The target is a PE family protein from Pseudonocardia.

Target sequence: MTAPNVGYARLLDHAQEGYVPVLTGRALAIDVERAREVVGRLEAVADEVGELHRQLSAVRIEPPANDDVSRNAAVQSARMVTAGRSYLSAWHQDIVTSIRALKQQIDDYVAADRGNAARA

Starting binder sequence: SKKELPKELIEELEKAIESAKKFLKKMSKFVKAISESSNPSSNADLLKKLPQSEEVKEEFRKVIKILRIFQELLAKHEEDYDDDDEEE

Predicted starting complex, target first:
């Protein structure tokens, strides 16, 4: 274990190489409070993505003049806005889904840890 | 050390989130400019300055990949607690 000099890129390299979980057979220690903070930050990002989607959905584009060049420019701008909306919507759905799963897994981890400490 | 892997993953996730937030601020500025413009020619020029959609997709894809790795590690840990079909 060395200090990561490009930790984000290093993690993505593992994912890009088809990294399979290699941690089988060992329990992992999880900082629950730090994980909950990460969830809160992810929720804020999801809210911002949703807000940008709403703002982009309100954009209206009309040609500035009544000629073919102006109408074609308006059509192309609208296509780019629509593509951006679609991408933000897809990403919003992906991150919201991931947040829900992560919250459930953190809650399950906490419940299991309490049961262990209580020594049922 | 395996004990520190989840901490490093959480830290990398935090870094990815901050990068995504910086990018979203840039997107917000472009969206506001487009929303305030009444002229499609001006919007076309603004849209050329918008970060290319492939770069945006790649950044968001990286965040989702890291989230999936983290979720898989948490799910594995829960299985070990629930008793195990896996022995250490």
């Amino acid at each position: 274990m060395t200090a990561p000099n490009v930790g984000y890129a290093r993690l993505l390299d593992h994912a890009q190489e088809g990294y399979v979980p290699v941690l089988t057979g060992r329990a992992l220690a999880i900082d629950v409070e730090r994980a909950r903070e990460v969830v809160g930050r992810l929720e804020a990002v999801a809210d911002e993505v949703g807000e940008l989607h709403r703002q982009l959905s309100a954009v209206r584009i009309e040609p500035p003049a009544n000629d073919d060049v102006s109408r074609n420019a308006a059509v192309q701008s609208a296509r780019m806005v629509t593509a951006g909306r679609s991408y933000l919507s897809a990403w919003h759905q992906d991150i919201v889904t991931s947040i829900r799963a992560l919250k459930q897994q953190i809650d399950d981890y906490v419940a299991a840890d309490r049961g262990n400490a209580a020594r049922a | 050390s395996k004990k520190e892997l989840p901490k490093e993953l959480i830290e990398e996730l935090e870094k990815a989130i901050e990068s995504a937030k910086k990018f979203l601020k840039k997107m917000s500025k472009f969206v506001k400019a487009i929303s305030e413009s009444s002229n499609p020619s001006s919007n076309a020029d603004l849209l050329k300055k918008l970060p290319q959609s492939e770069e945006v997709k790649e950044e968001f894809r990286k965040v989702i990949k890291i989230l999936r790795i983290f979720q898989e590690l948490l799910a594995k840990h829960e299985e070990d607690y629930d008793d195990d079909d896996e022995e250490e």

Every structure and every effect on binding described here comes from computation, not experiment.

The L13->D, E87->S, E88->D mutant is predicted to be a weaker binder than its parent, the best design so far, which here is the starting sequence. Neither has a reliable placement on the target, so contacts cannot explain the difference. The parent stays.

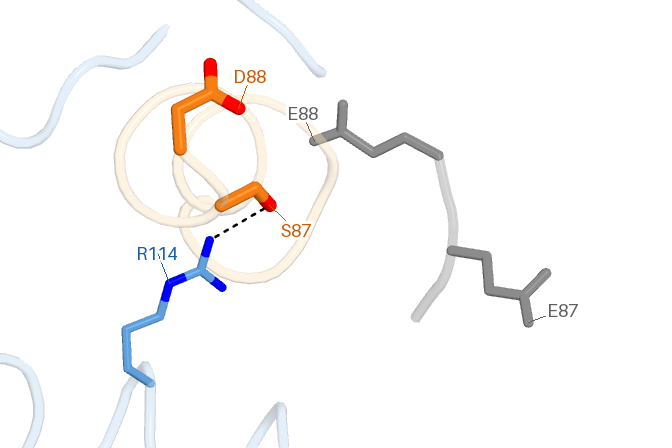
Binder mutations E88->D and E87->S with target R114, the old binder overlaid on the new pose; in close-ups, old side chains are gray, new ones orange and target residues blue. Each close-up shows one of several predicted models, with close polar atoms joined by dashes; the description keeps to bonds found in a majority of the models.

Placing K2->M, L24->E and P40->L in the parent shifts predicted binding unfavorably, and they are dropped. Swapping a leucine for a charge in the binder's first helix could cost hydrophobic contact, but without a dependable pose that is a guess.

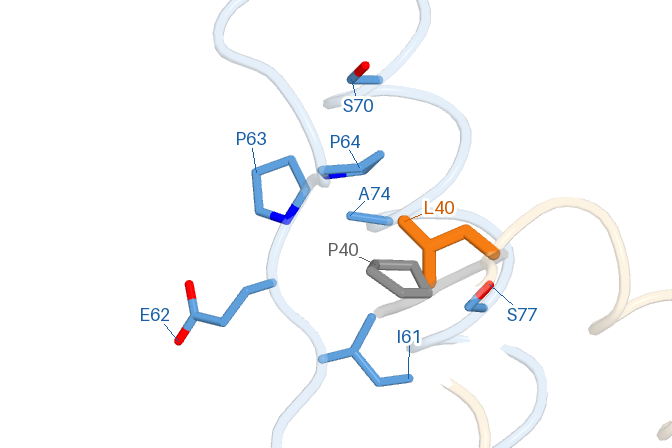
Binder mutation P40->L with target I61, E62, P63, P64, S70, A74 and S77.

With L24->Y, F70->H and L74->V, the binder is expected to hold the target more loosely. The second helix gives up some hydrophobic bulk, though the pose remains too uncertain to blame any one position. The parent is kept.

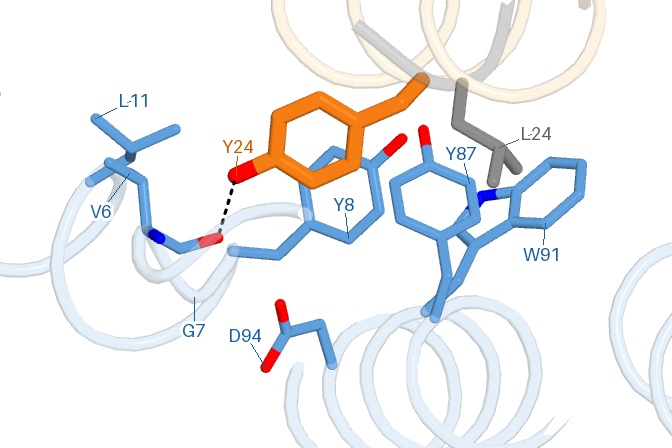
Binder mutation L24->Y with target Y8, L11, Y87, W91 and D94, the old binder overlaid on the new pose.

The next mutations are L47->N and Y81->M, and the computed outcome is essentially no change. The new methionine rests against target Y109, while the asparagine finds no lasting partner. Neither is carried forward.

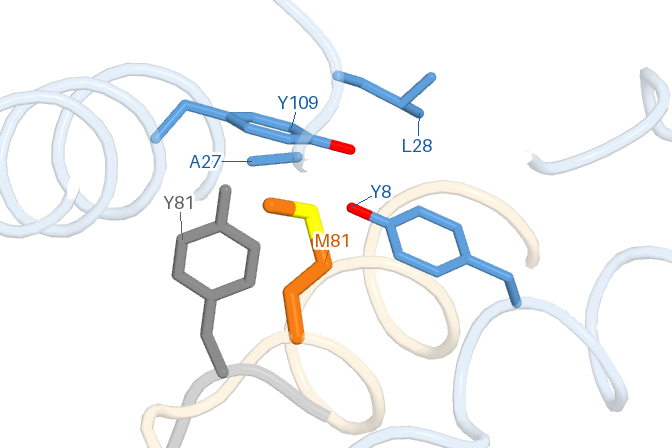
Binder mutation Y81->M with target Y8, A27, L28 and Y109, the old binder overlaid on the new pose.

Think of I10->A, K21->V and K62->P as a predicted downgrade. Alanine offers less hydrophobic surface, and proline tends to break helices, but no trustworthy pose is available to test either idea. The parent stands.

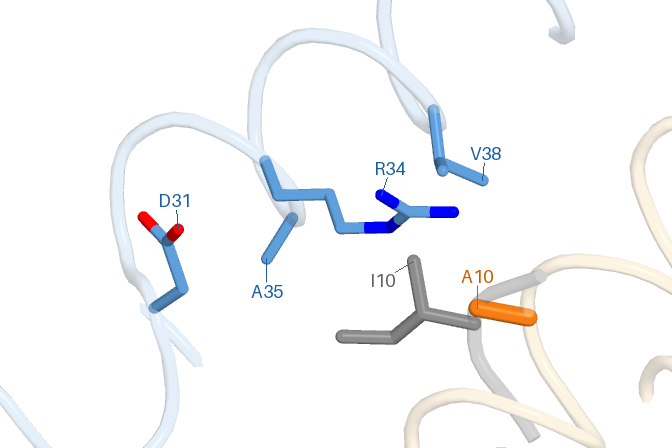
Binder mutation I10->A with target D31, R34, A35 and V38.

The E4->K, A16->L, E58->L mutant is modelled as neither stronger nor weaker than the parent, and is set aside. Binder K4 lies against target D31 and hydrogen-bonds, backbone to backbone, with target A29 and I30, which needs no particular side chain. Neither leucine makes a consistent contact.

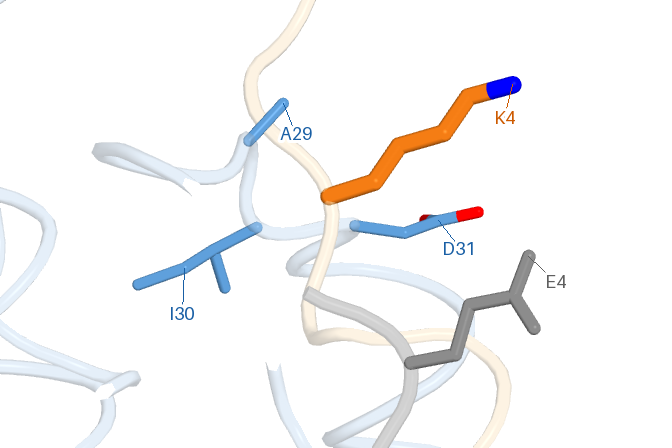
Binder mutation E4->K with target A29, I30 and D31, the old binder overlaid on the new pose.

Introducing L47->K and E78->Y leaves predicted binding about where it was. Both mutant and parent lack a settled pose, so this says little about what either position prefers. The parent is unchanged.

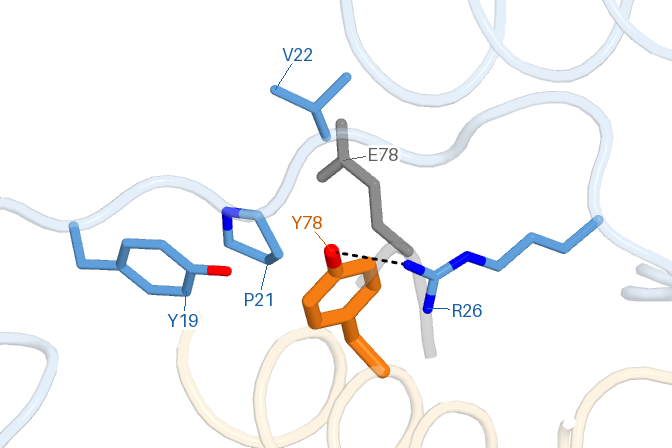
Binder mutation E78->Y with target Y19, P21, V22 and R26, the old binder overlaid on the new pose.

Once I10->L and D85->G are in place, the binder is predicted to bind far more tightly. It now has a defined pose, with L10 in its first helix nestled against target R34, A35 and V38. Leucine favors helices more than isoleucine does and may fit this patch better. G85 has no persistent contact, but it removes a charge from the binder's acidic tail and could contribute indirectly. The pair passes into the new parent.

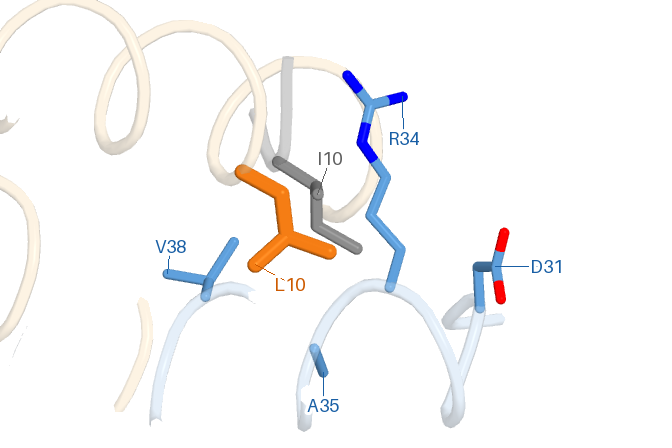
Binder mutation I10->L with target D31, R34, A35 and V38.

The binder next receives S41->Y, K76->A and E88->W, and the result is a steep predicted decline. Binder S41 only grazed target P64, whereas the tyrosine covers P64, V69 and A73 and hydrogen-bonds to S70. The other mutated positions stay out of regular contact. However, the pose moves: binder K57 loses its hydrogen bond to target Y87, and binder F60 loses its packing on Y87 and its hydrogen bond to W91. These losses may outweigh the gains, and the mutant is discarded.

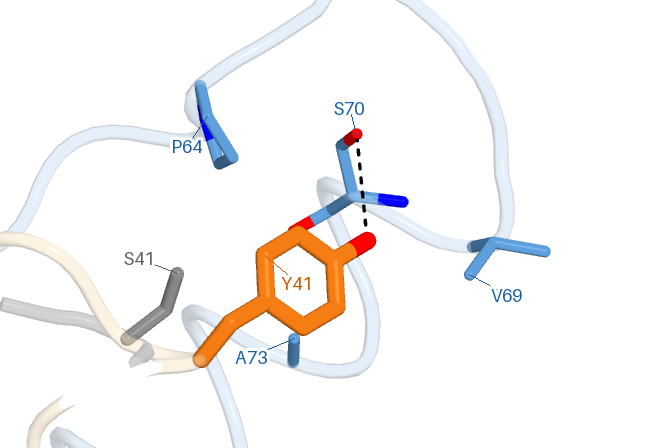
Binder mutation S41->Y with target P64, V69, S70 and A73, the old binder overlaid on the new pose.

Count I66->V with E72->R as a downgrade in predicted binding. Binder V66 picks up target L11 and binder I69 picks up L12, while R72, like the glutamate before it, has no stable partner. Meanwhile, binder L10 leaves target V38 and binder V63 leaves W91, apparently a poor exchange. The parent remains.

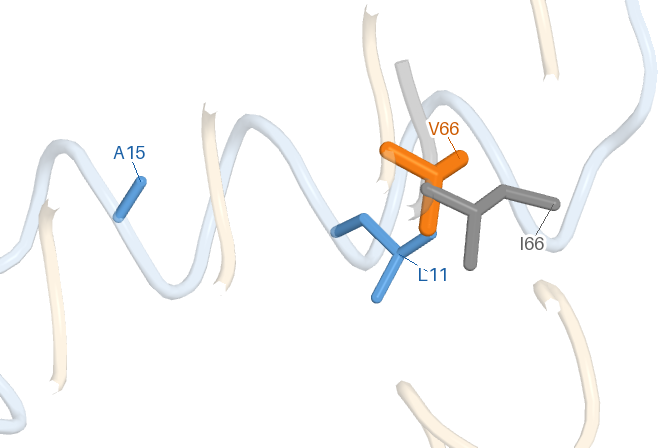
Binder mutation I66->V with target L11 and A15.

The F60->L, L73->M, L74->H mutant is predicted to be a much weaker binder, and it is not kept. Its pose is no longer reliable. In the parent, binder F60 sits against target Y87 and W91, L73 has no regular contact, and L74 lies against target I30, Q105 and Y109. A polar histidine plausibly suits that last site badly, though the mutations cannot be separated here.

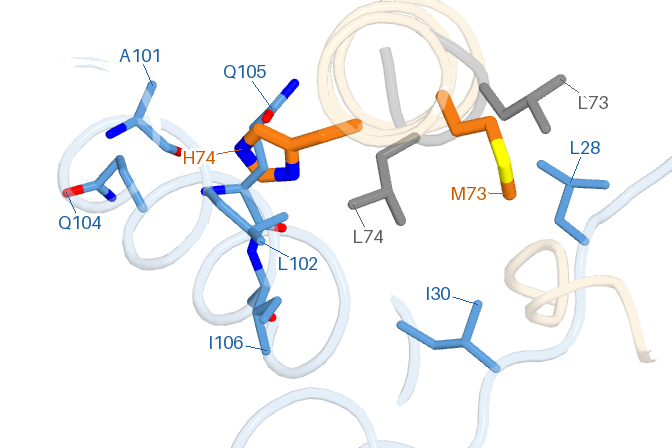
Binder mutations L74->H and L73->M with target L28, I30, L102, Q105 and I106, the mutant overlaid on the earlier pose.

Adding K3->R, E14->D and Q71->I shifts computed binding favorably. Binder R3 gains a contact with target A27. The shorter D14 keeps the salt bridges to target R34 and R41 but no longer touches V38. In the second helix, binder Q71 hydrogen-bonded to target Q105 and the backbone of S98; isoleucine gives up those bonds and packs against S98, A101 and L102. That largely nonpolar patch may prefer a hydrocarbon side chain, although the gain belongs to the set. This mutant becomes the parent.

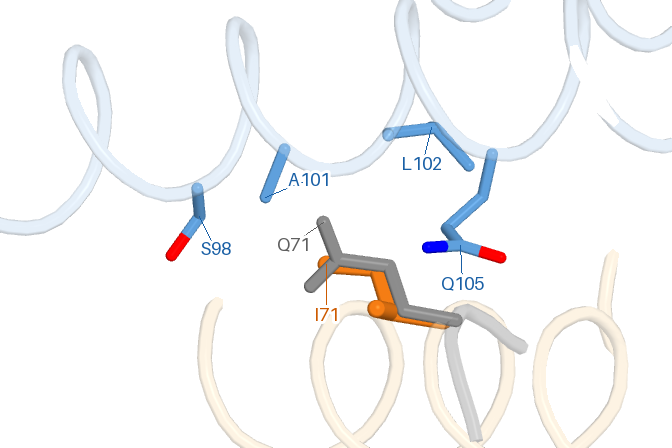
Binder mutation Q71->I with target S98, A101, L102 and Q105.

With I66->L, I69->K and D80->E, the binder is expected to bind much more loosely. In this parent, binder I66 contacts target Y8 and I69 contacts L12. The leucine loses that hold, the lysine merely brushes target A15, and E80 loses the aspartate's faint touch on target L23 and T24. The pose also shifts, separating binder L73 from target L28. Putting a charge where a hydrophobic contact was is one likely cost. The mutations are dropped.

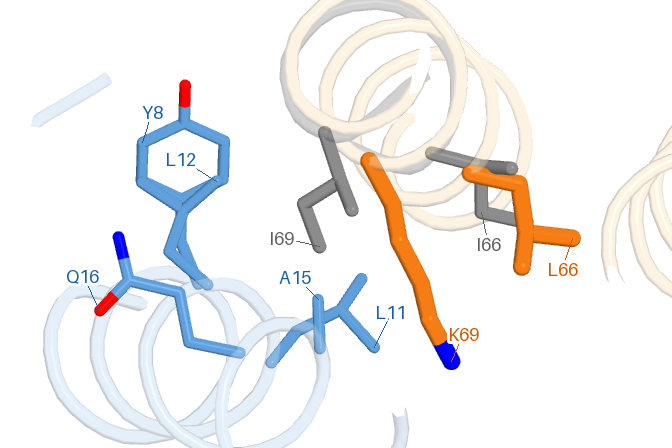
Binder mutations I69->K and I66->L with target Y8, L11, L12, A15 and Q16.

The mutations E11->D, S41->F and F60->L bring a predicted improvement and are carried forward. Binder D11 forms a salt bridge to target R34 that the glutamate did not. F41, replacing an unengaged serine, spreads over target P64, V69, S70 and A73, and nearby binder S38 and N39 now meet target E62 and P64. Binder L60 preserves the phenylalanine's contacts with target Y87 and W91, while binder R3 loses A27 and L10 loses A35.

F60->L is thus tolerable here, which turns suspicion in its earlier mutant toward L73->M and L74->H. Tyrosine at binder position 41 covered the same patch as phenylalanine, so its mutant's decline may reflect the hydroxyl, the accompanying mutations or the different parent.

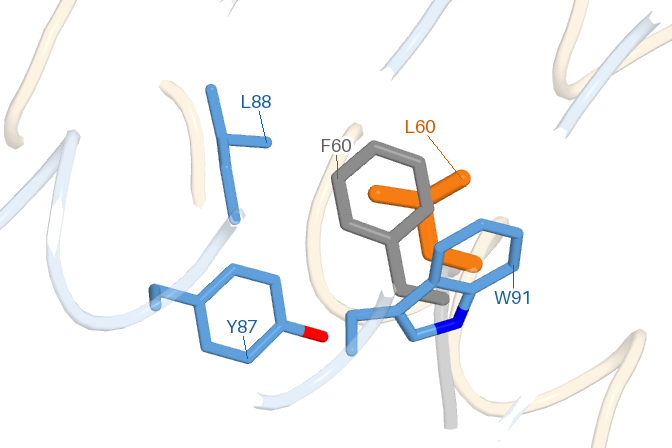
Binder mutation F60->L with target Y87, L88 and W91.

Think of V31->I, K48->L and P51->L as about neutral for predicted binding. Binder I31 adds target V59 to the valine's contacts with L52, Q55 and L56. Binder L48 reaches target S77, M80 and V81, where lysine only skimmed M80, and L51 newly meets target L56. Yet the pose shifts, and binder S38 and N39 let go of target E62 and P64, perhaps cancelling the extra packing. The parent is retained.

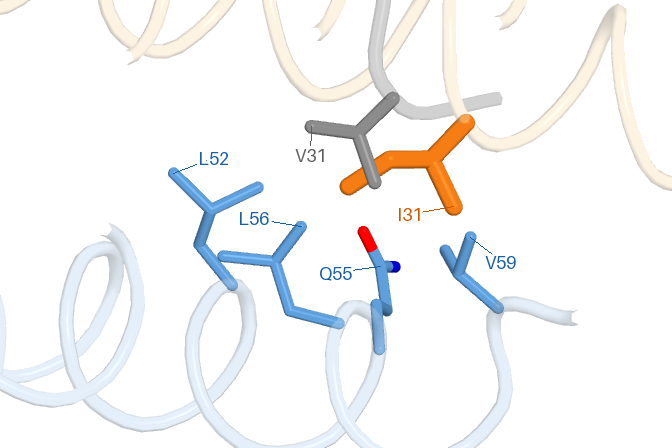
Binder mutation V31->I with target L52, Q55, L56 and V59.

The D14->T, S28->D, L67->Q mutant is computed to be a far weaker binder, with no credible pose. In the parent, binder D14 pairs with target R34 and R41, S28 hydrogen-bonds to target Q55, and L67 packs against target L42, S98 and L102. Threonine cannot make salt bridges, and glutamine brings a polar amide to a leucine-lined site; either could be costly. None is kept.

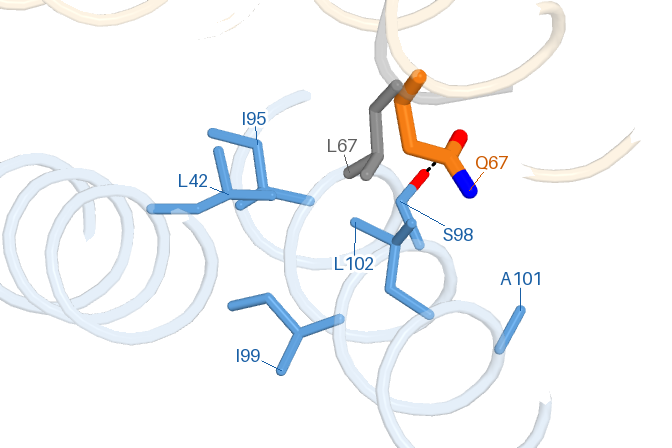
Binder mutation L67->Q with target L42, I95, S98, I99, A101 and L102.

Placing P6->I, S35->Q and K76->Y in the parent shifts predicted binding sharply for the worse. Binder P6 rested on target L28 and I30, and isoleucine does not maintain that contact. Position 35 still just brushes target Q55 and V59, and 76 remains unengaged. As the pose moves, binder S28 loses target Q55 and S38 loses E62. Proline's rigid ring may help seat the first helix, though it is not tested alone. The parent stays.

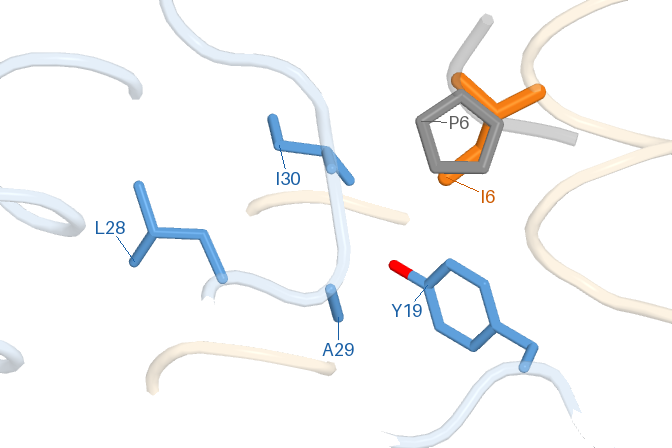
Binder mutation P6->I with target Y19, L28, A29 and I30.

The best design overall carries K3->R, I10->L, E11->D, E14->D, S41->F, F60->L, Q71->I and D85->G. It is predicted to bind far better than the start, with a confidently modelled interface.

Final binder sequence: SKRELPKELLDELDKAIESAKKFLKKMSKFVKAISESSNPFSNADLLKKLPQSEEVKEELRKVIKILRIFIELLAKHEEDYDDDGEEE

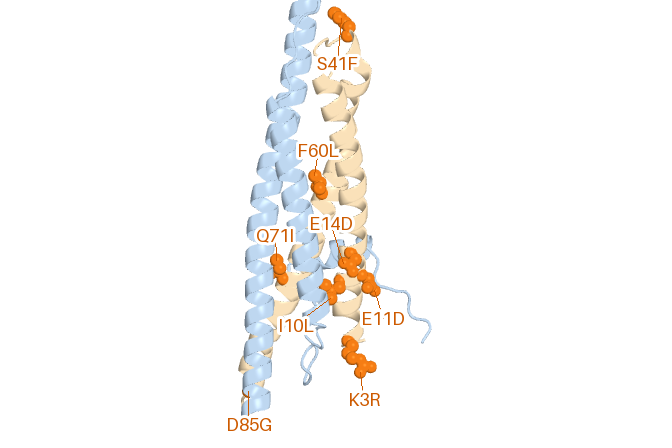
The final complex, with the target pale blue, the binder pale orange and side chains that differ from the start as orange spheres.

The predictions favor a binder that lays hydrophobic side chains along the target's helices, with charged partners at the edges. In the first helix, that means binder P6 against target L28 and I30, L10 against R34 and V38, and L24, M27 and V31 along V49, L52 and L56. Acidic binder residues at 11, 14 and 18 answer target R34 and R41, and binder S28 hydrogen-bonds to Q55.

Around the turn, the models favor binder S38 against target E62, with P40 and F41 against P64 and A73. In the second helix, they favor aliphatic residues at binder 60, 63 and 64 around target W91, and at 67 and 71 around L102. Binder F70 and L74 cover target I30, and R68 pairs with D94.

Since mutations always came in groups, the cautions are inferences: avoid polar or charged replacements at binder 67, 69 and 74, removing the acid at 14 or the proline at 6, and adding contacts that pull the binder away from those it already has.